The starting design is a 93-residue helical minibinder, and modelling cannot settle on where it sits on its target, a MarR family transcriptional regulator from Xanthomonadaceae. All structures and binding effects here are computed, and none has been measured.

Target sequence: MRVQNETPGVPASGCSCHRLRKIARLMTQRYDRALAPAGINVNQYAILRHARGQPQTVGALARSLGMERSTLSRDLGHLVAAGWVCLQRDPDDARQRRVEMRPAGDAVLRVAEPLWRATQLQIEALMGVDEVGRLHAVLDRATRTLAA

Starting binder: GDPDEFFDFFQDFLSAMASIVLAAIINADDSDDDPDKKKKHFKKQKKELRKMAKRFFKKYGKKGGNKYSKLMRRQFIEIFKDMEDVLEDIVKQ

In silico complex, binder last:
Amino acid sequence: MRVQNETPGVPASGCSCHRLRKIARLMTQRYDRALAPAGINVNQYAILRHARGQPQTVGALARSLGMERSTLSRDLGHLVAAGWVCLQRDPDDARQRRVEMRPAGDAVLRVAEPLWRATQLQIEALMGVDEVGRLHAVLDRATRTLAA
Amino acid sequence: GDPDEFFDFFQDFLSAMASIVLAAIINADDSDDDPDKKKKHFKKQKKELRKMAKRFFKKYGKKGGNKYSKLMRRQFIEIFKDMEDVLEDIVKQ
Repeated sequence: MRVQNETPGVPASGCSCHRLRKIARLMTQRYDRALAPAGINVNQYAILRHARGQPQTVGALARSLGMERSTLSRDLGHLVAAGWVCLQRDPDDARQRRVEMRPAGDAVLRVAEPLWRATQLQIEALMGVDEVGRLHAVLDRATRTLAA
Repeated sequence: GDPDEFFDFFQDFLSAMASIVLAAIINADDSDDDPDKKKKHFKKQKKELRKMAKRFFKKYGKKGGNKYSKLMRRQFIEIFKDMEDVLEDIVKQ
């Protein structure tokens, strides 16, 4: 239940960015805890998930993840050190690197995916399947609108 | 019981199973050792994984409850099968 009689003079927390950052932090913490037994966090899981398939340049992968290139490059260093991905020279541009999934990365992703799915199921049970669906729809629409 | 208690137990159970499979994945790269001995070791780990799954189903697989309880039990079976398949792929290589 929401309290409706908040005192004027202190801005209500109407900032969309603040609300999104708060829920993102809470979700990240829950997913990271669930994925820890696989030795991976939710950000690394997302990177591997998007890197699966044909090799992509670091720039293309960063765009698909909505990440800054420099942040992705740092995170990729950890994945390379773990042996989950490798970086290859782009045959079309020697200054670019392509991200390729290694077999060990695919294996870890296969172990991590059920853990991720279990966390998704828990969130659906806590919030309600329909409510999660509405949340996804609003977030997807907002993403399309703000990215234009 | 309590939905939060069930989810905590469910997550702990999946984490224990994932740890078994992850250890098997990591140790597969150390294949200098006797292959037959490693194959037997992984088969024992697979047996332990199945025992954990059976204990989960025996304790929380009771009929009845709400639609989320039934969905959770089905998802557990699918997740267990996925993890067992990963382990079997490692053992067969």

Each candidate is made from, and compared with, the best design so far, which I call the template. Swaps are always in the binder.

## Candidate 1: position 86

Serine in place of Val86, on helix 3, is predicted to be deleterious. The swap trades a small hydrophobic side chain for a polar one, but neither version has a reliable placement on the target, so there are no contacts to explain the result. The starting design remains the template.

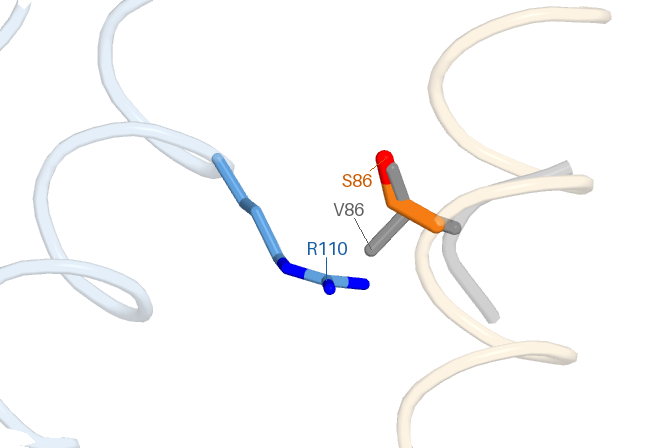
Serine in place of Val86 near target Arg110, with the old binder laid onto the new pose; old side chains are gray, new ones orange and target residues blue. The close-ups each come from a single predicted structure, whose polar contacts are dashed; some don't hold up in repeat predictions, and the text doesn't count them.

## Candidate 2: position 11

With phenylalanine in place of Gln11, on helix 1, the design is expected to be a much stronger binder. The glutamine version had no settled position, whereas the new ring rests against target Ala34, Ala118 and Thr119. Those small side chains leave room for a large nonpolar group, and covering them probably gives the binder an anchor. This becomes the template.

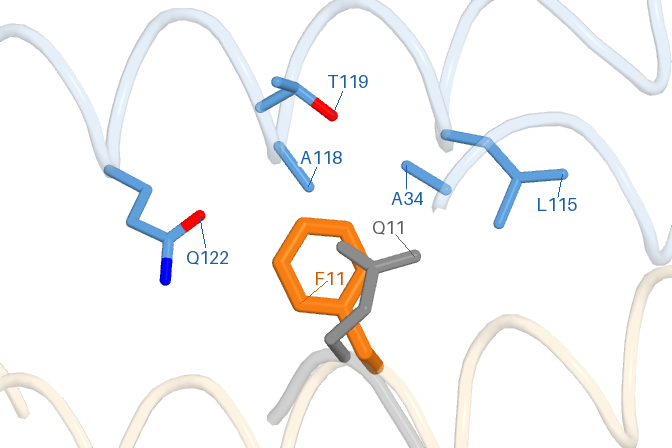
Phenylalanine in place of Gln11, with target Ala34, Leu115, Ala118, Thr119 and Gln122.

## Candidate 3: position 83

Tyrosine in place of Met83, on helix 3, is expected to help. Methionine already lay against target Val111 and Pro114. Tyrosine keeps that packing and adds a hydrogen bond to the Val111 backbone, a plausible source of the gain.

Helix 1 adjusts too. Binder Ala18 replaces Leu14 against target Leu115, while binder Phe7 and Val21 lose touch with target Leu121 and Val111, respectively. Tyr83 is carried forward.

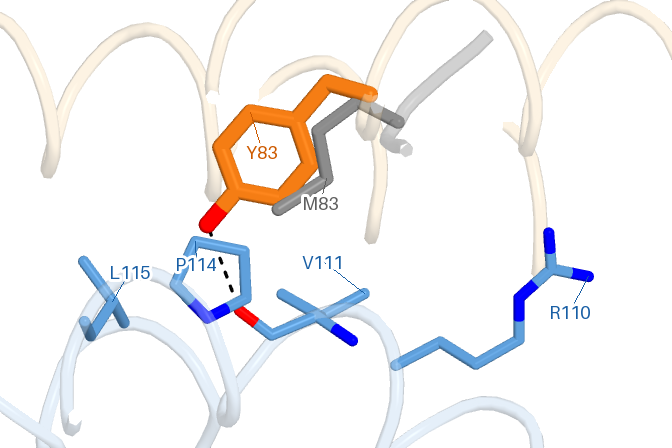
Tyrosine in place of Met83, with target Arg110, Val111, Pro114 and Leu115.

## Candidate 4: position 3

Glutamine in place of Pro3, at the start of helix 1, is predicted to be neutral. Proline had no consistent partner, and glutamine reaches target Ala125. A touch at the rim of the interface seems to be worth little, and the template keeps Pro3.

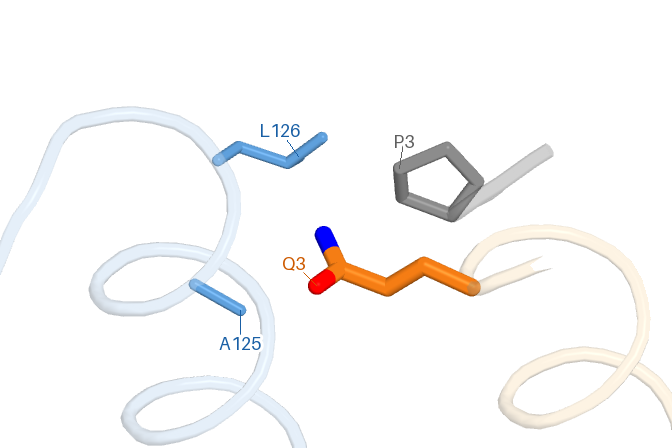
Glutamine in place of Pro3, with target Ala125 and Leu126.

## Candidate 5: position 7

The candidate with leucine in place of Phe7, on helix 1, is predicted to bind more weakly. The ring lay against target Gln122 and Ala125, but leucine only grazes Gln122, and the binder moves.

Binder Leu22 finds target Val111, and binder Gln75 meets target Ala118 and hydrogen-bonds to its backbone. Meanwhile, binder Phe11, Met72 and Val86 come away from target Ala118, Leu121 and Arg110, respectively. The ring's breadth probably helps hold this end in position, so Phe7 stays.

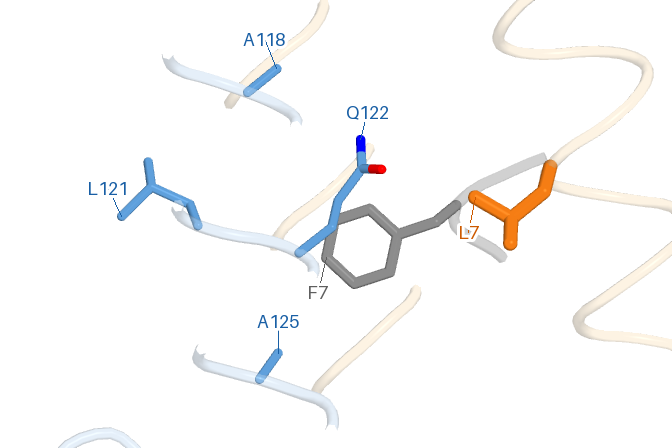
Leucine in place of Phe7, with target Ala118, Leu121, Gln122 and Ala125.

## Candidate 6: position 19

Arginine in place of Ser19, on helix 1, is level with the template by the score. Serine only brushed target Pro37, while arginine lies against it, and binder Phe7 regains target Leu121. Proline offers no partner for a positive charge, and the extra packing brings no clear benefit. The swap is dropped.

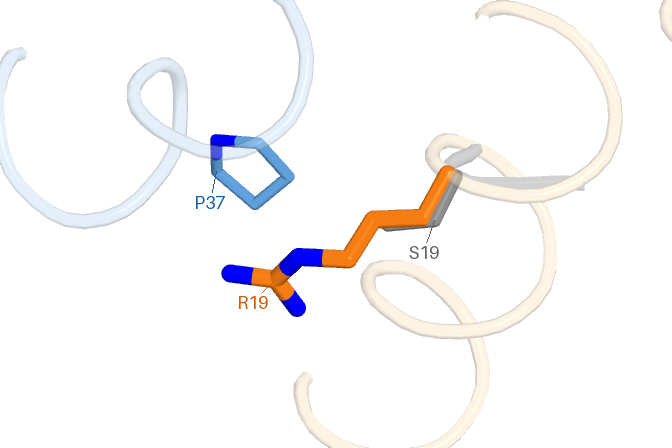
Arginine in place of Ser19, beside target Pro37.

## Candidate 7: position 11

Tyrosine in place of Phe11 is expected to hurt. Phenylalanine in the template touches target Ala34, Ala118, Thr119 and Gln122. Tyrosine keeps Ala34 and Gln122 and hydrogen-bonds to Thr119, but loses Ala118. Binder Leu14 takes over target Leu115 from Ala18, and binder Met72 leaves target Leu121.

The hydroxyl may keep the ring from seating as well, costing more than its hydrogen bond returns. Phe11 stays.

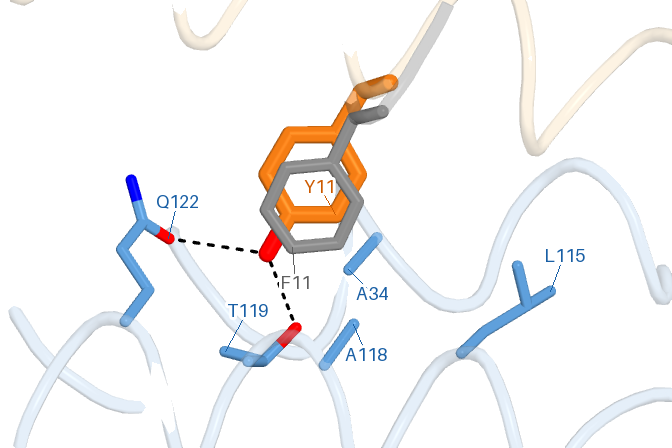
Tyrosine in place of Phe11, with target Ala34, Leu115, Ala118, Thr119 and Gln122.

## Candidate 8: position 89

Glutamate in place of Asp89, on helix 3, is predicted to be neutral. Both acids form a salt bridge with target Arg110, which is presumably flexible enough to meet either length. Binder Phe7 also picks up target Leu121, to no evident advantage. The template keeps aspartate.

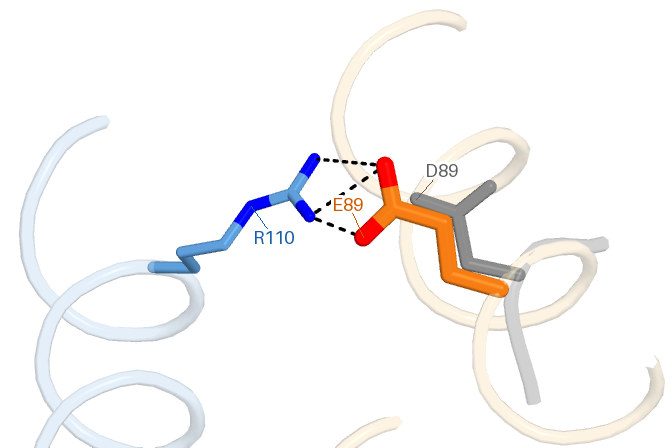
Glutamate in place of Asp89, beside target Arg110.

## Candidate 9: position 83

Alanine in place of Tyr83 gives a candidate that is inferior by the score. A methyl group cannot supply tyrosine's hydrogen bond or its packing against target Val111 and Pro114. Binder Asp82 also loses its salt bridge to target Arg117, and binder Ala18 leaves target Leu115.

Binder Leu14 gains target Pro114 and Leu115, and Phe7 gains target Leu121, but these apparently cannot make up for the missing ring. Tyr83 is retained.

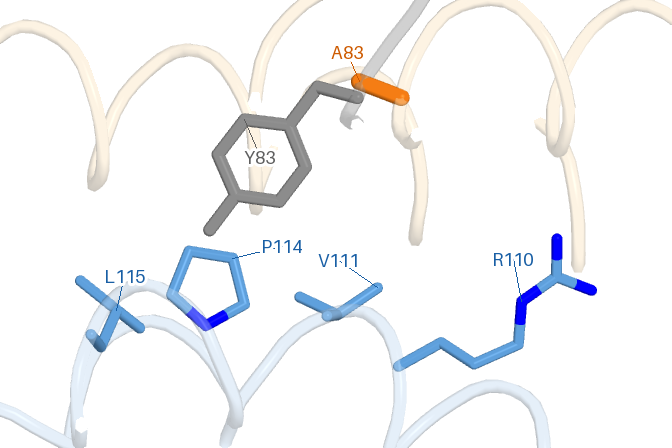
Alanine in place of Tyr83, with target Arg110, Val111, Pro114 and Leu115.

## Candidate 10: positions 7 and 14

Valine in place of Phe7, together with glutamine in place of Leu14, is predicted to be strongly deleterious. Valine loses the ring's hold on target Gln122 and Ala125. Leucine had lightly touched target Leu115 and Ala118, whereas glutamine ends up at target Pro37 as the binder repositions.

Binder Phe11 loses target Ala118 and Gln122, Ala18 moves from target Leu115 to Pro37, and Leu22 gains target Ala107 and Val111. Both swaps remove nonpolar surface from helix 1, a likely cause, though their shares cannot be separated. Neither is kept.

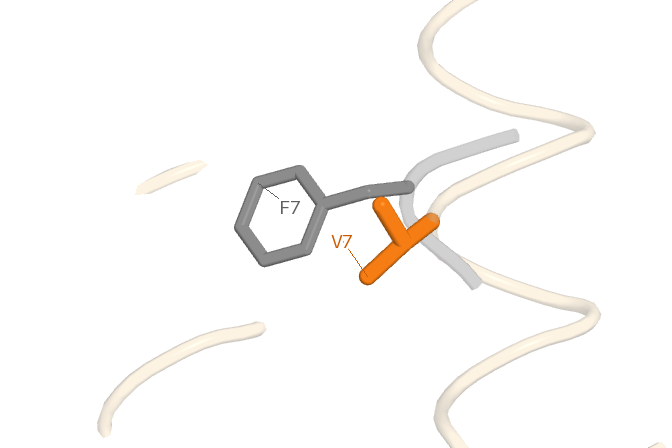
Valine in place of Phe7, with the old binder laid onto the new pose and no target residue near enough to draw.

## Candidate 11: position 83

With glutamate in place of Tyr83, the design is expected to be a much weaker binder. As with alanine, the contacts with target Val111 and Pro114 vanish, the Arg117 salt bridge breaks, and helix 1 rearranges similarly. This time binder Phe11 also loses target Gln122.

The larger penalty suggests that a charge beside this nonpolar patch adds to the cost of removing the ring. The template is unchanged.

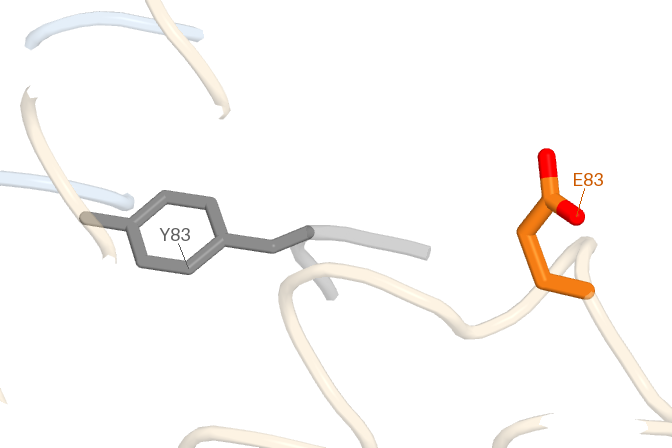
Glutamate in place of Tyr83, with the old binder laid onto the new pose and no target residue near enough to draw.

## Candidate 12: position 15

Glycine in place of Ser15, on helix 1, is predicted to be beneficial. Serine pressed against target Pro37, and glycine only skims it. Glycine usually destabilizes a helix, so removing the side chain may relieve crowding or avoid burying a hydroxyl, but the contacts do not establish why. Gly15 joins the template.

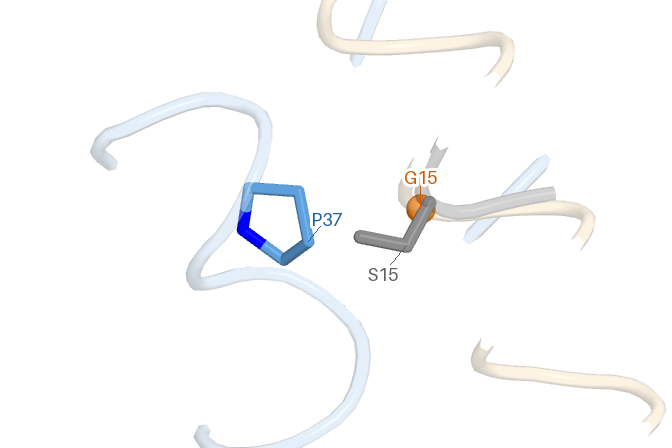
Glycine in place of Ser15, beside target Pro37.

## Candidate 13: positions 22 and 82

The candidate with isoleucine in place of Leu22 and glutamate in place of Asp82 is predicted to bind more tightly. On helix 1, leucine touched target Ala38, and isoleucine extends that contact to Val108 and Val111. On helix 3, the acid switches its salt bridge from target Arg117 to Arg110. Binder Phe7, Val21 and Ile25 also gain target Leu121, Val111 and Ala104, respectively.

Fuller hydrophobic packing, the new charge pairing or both could be responsible. Both swaps go forward.

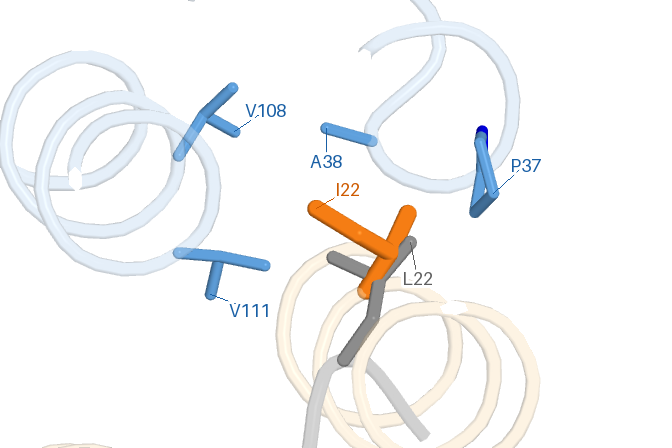
Isoleucine in place of Leu22, with target Pro37, Ala38, Val108 and Val111.

## Candidate 14: position 3

On the updated template, glutamine in place of Pro3 is again predicted to be neutral. Proline now grazes target Ala125, while glutamine rests against it and hydrogen-bonds to its backbone. An exposed hydrogen bond competes with water, which may be why it adds so little. Pro3 stays.

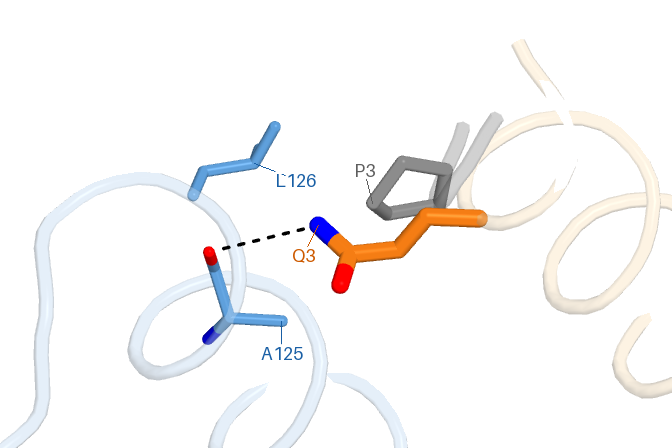
Glutamine in place of Pro3 on the updated template, with target Ala125 and Leu126.

## Candidate 15: position 18

Isoleucine in place of Ala18, on helix 1, is expected to hurt badly. Alanine sat against target Leu115, and with isoleucine the binder no longer has a dependable placement. The helix probably runs so close to the target here that a bulky, branched side chain cannot fit. Ala18 is kept.

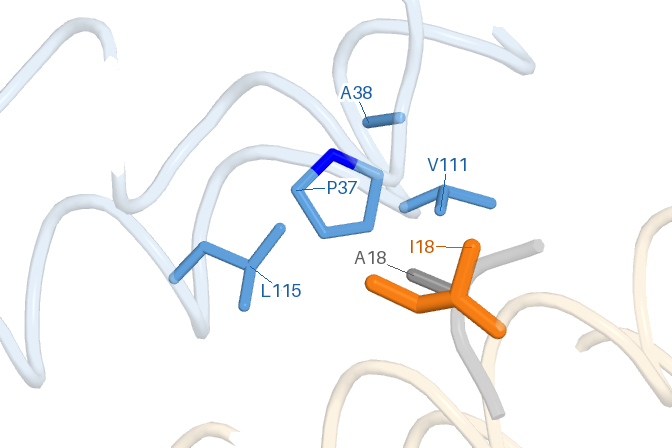
Isoleucine in place of Ala18, with target Pro37, Ala38, Val111 and Leu115.

## Candidate 16: position 14

Lysine in place of Leu14 makes a candidate that is far inferior by the score. Leucine contacts target Leu115 in the template, while the lysine version cannot be placed with any certainty. Burying a charge against a hydrophobic surface is the likely problem, consistent with the poor result when glutamine occupied this position in a double swap. Leu14 stays.

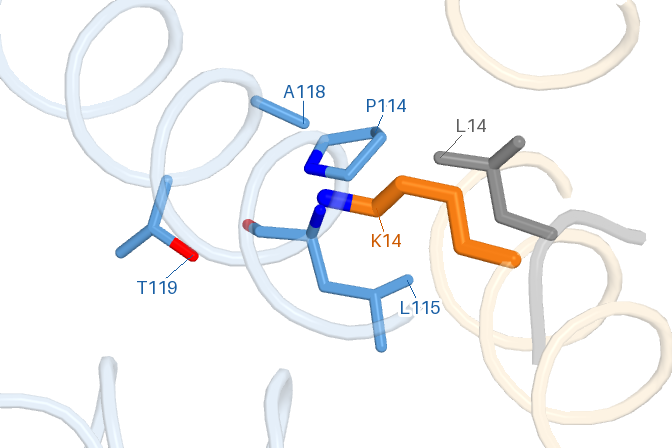
Lysine in place of Leu14, with the variant laid onto the earlier design's pose beside target Pro114, Leu115, Ala118 and Thr119.

## Candidate 17: position 79

Valine in place of Ile79, on helix 3, is predicted to be neutral. Both branched side chains lie against target Pro114, so isoleucine's extra carbon appears dispensable. The template keeps Ile79.

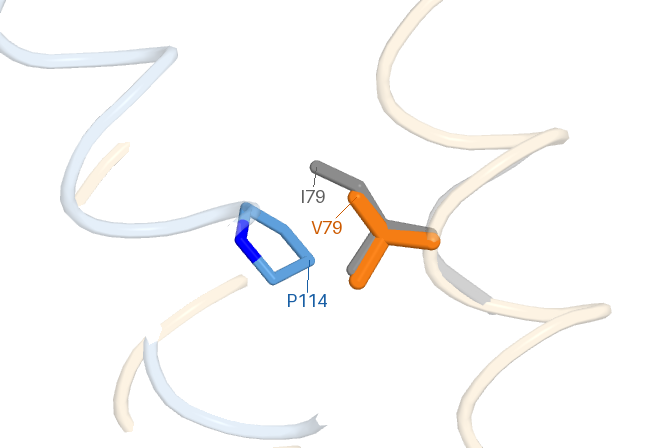
Valine in place of Ile79, beside target Pro114.

## The resulting design

The best design is candidate 13, which differs from the start by Phe11, Gly15, Ile22, Glu82 and Tyr83. It is predicted to bind far more tightly than the starting design, with a confidently modelled interface formed by helices 1 and 3.

Final binder: GDPDEFFDFFFDFLGAMASIVIAAIINADDSDDDPDKKKKHFKKQKKELRKMAKRFFKKYGKKGGNKYSKLMRRQFIEIFKEYEDVLEDIVKQ

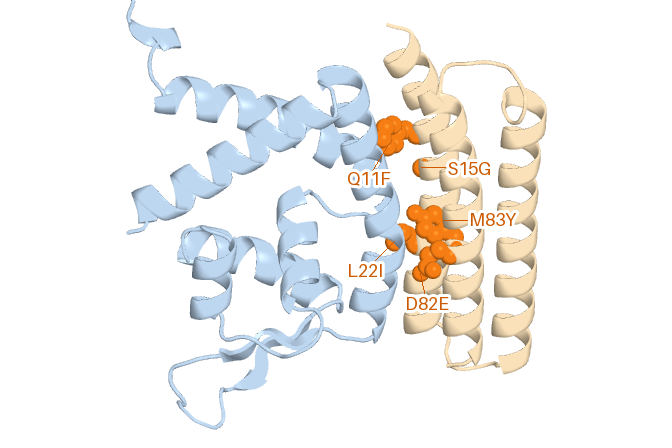
The final complex, with the target pale blue, the binder pale orange and the side chains that differ from the start as orange spheres.

## What this target wants

The predictions favor a binder that covers a mostly nonpolar, helical surface using both large and small side chains. On binder helix 1, they favor phenylalanine at 11, over target Ala34, Ala118, Thr119 and Gln122, and at 7, against target Leu121, Gln122 and Ala125. Target Leu115 is best met by a hydrophobic Leu14 and a small Ala18, and glycine is preferred to serine at 15, beside target Pro37. Binder Val21, Ile22 and Ile25 extend the packing toward target Val111, Val108 and Ala104.

On helix 3, the predictions favor tyrosine at 83, which combines packing against target Val111 and Pro114 with a backbone hydrogen bond. Isoleucine or valine serves at 79. Acids at 82 and 89 pair with target Arg110, though Glu82 was favored only together with Ile22.

Extra contacts from positions 3 and 19 bring no predicted gain. The things to avoid are smaller side chains at 7 or 83, charge at 14 or 83, a ring hydroxyl at 11, and added bulk at 18.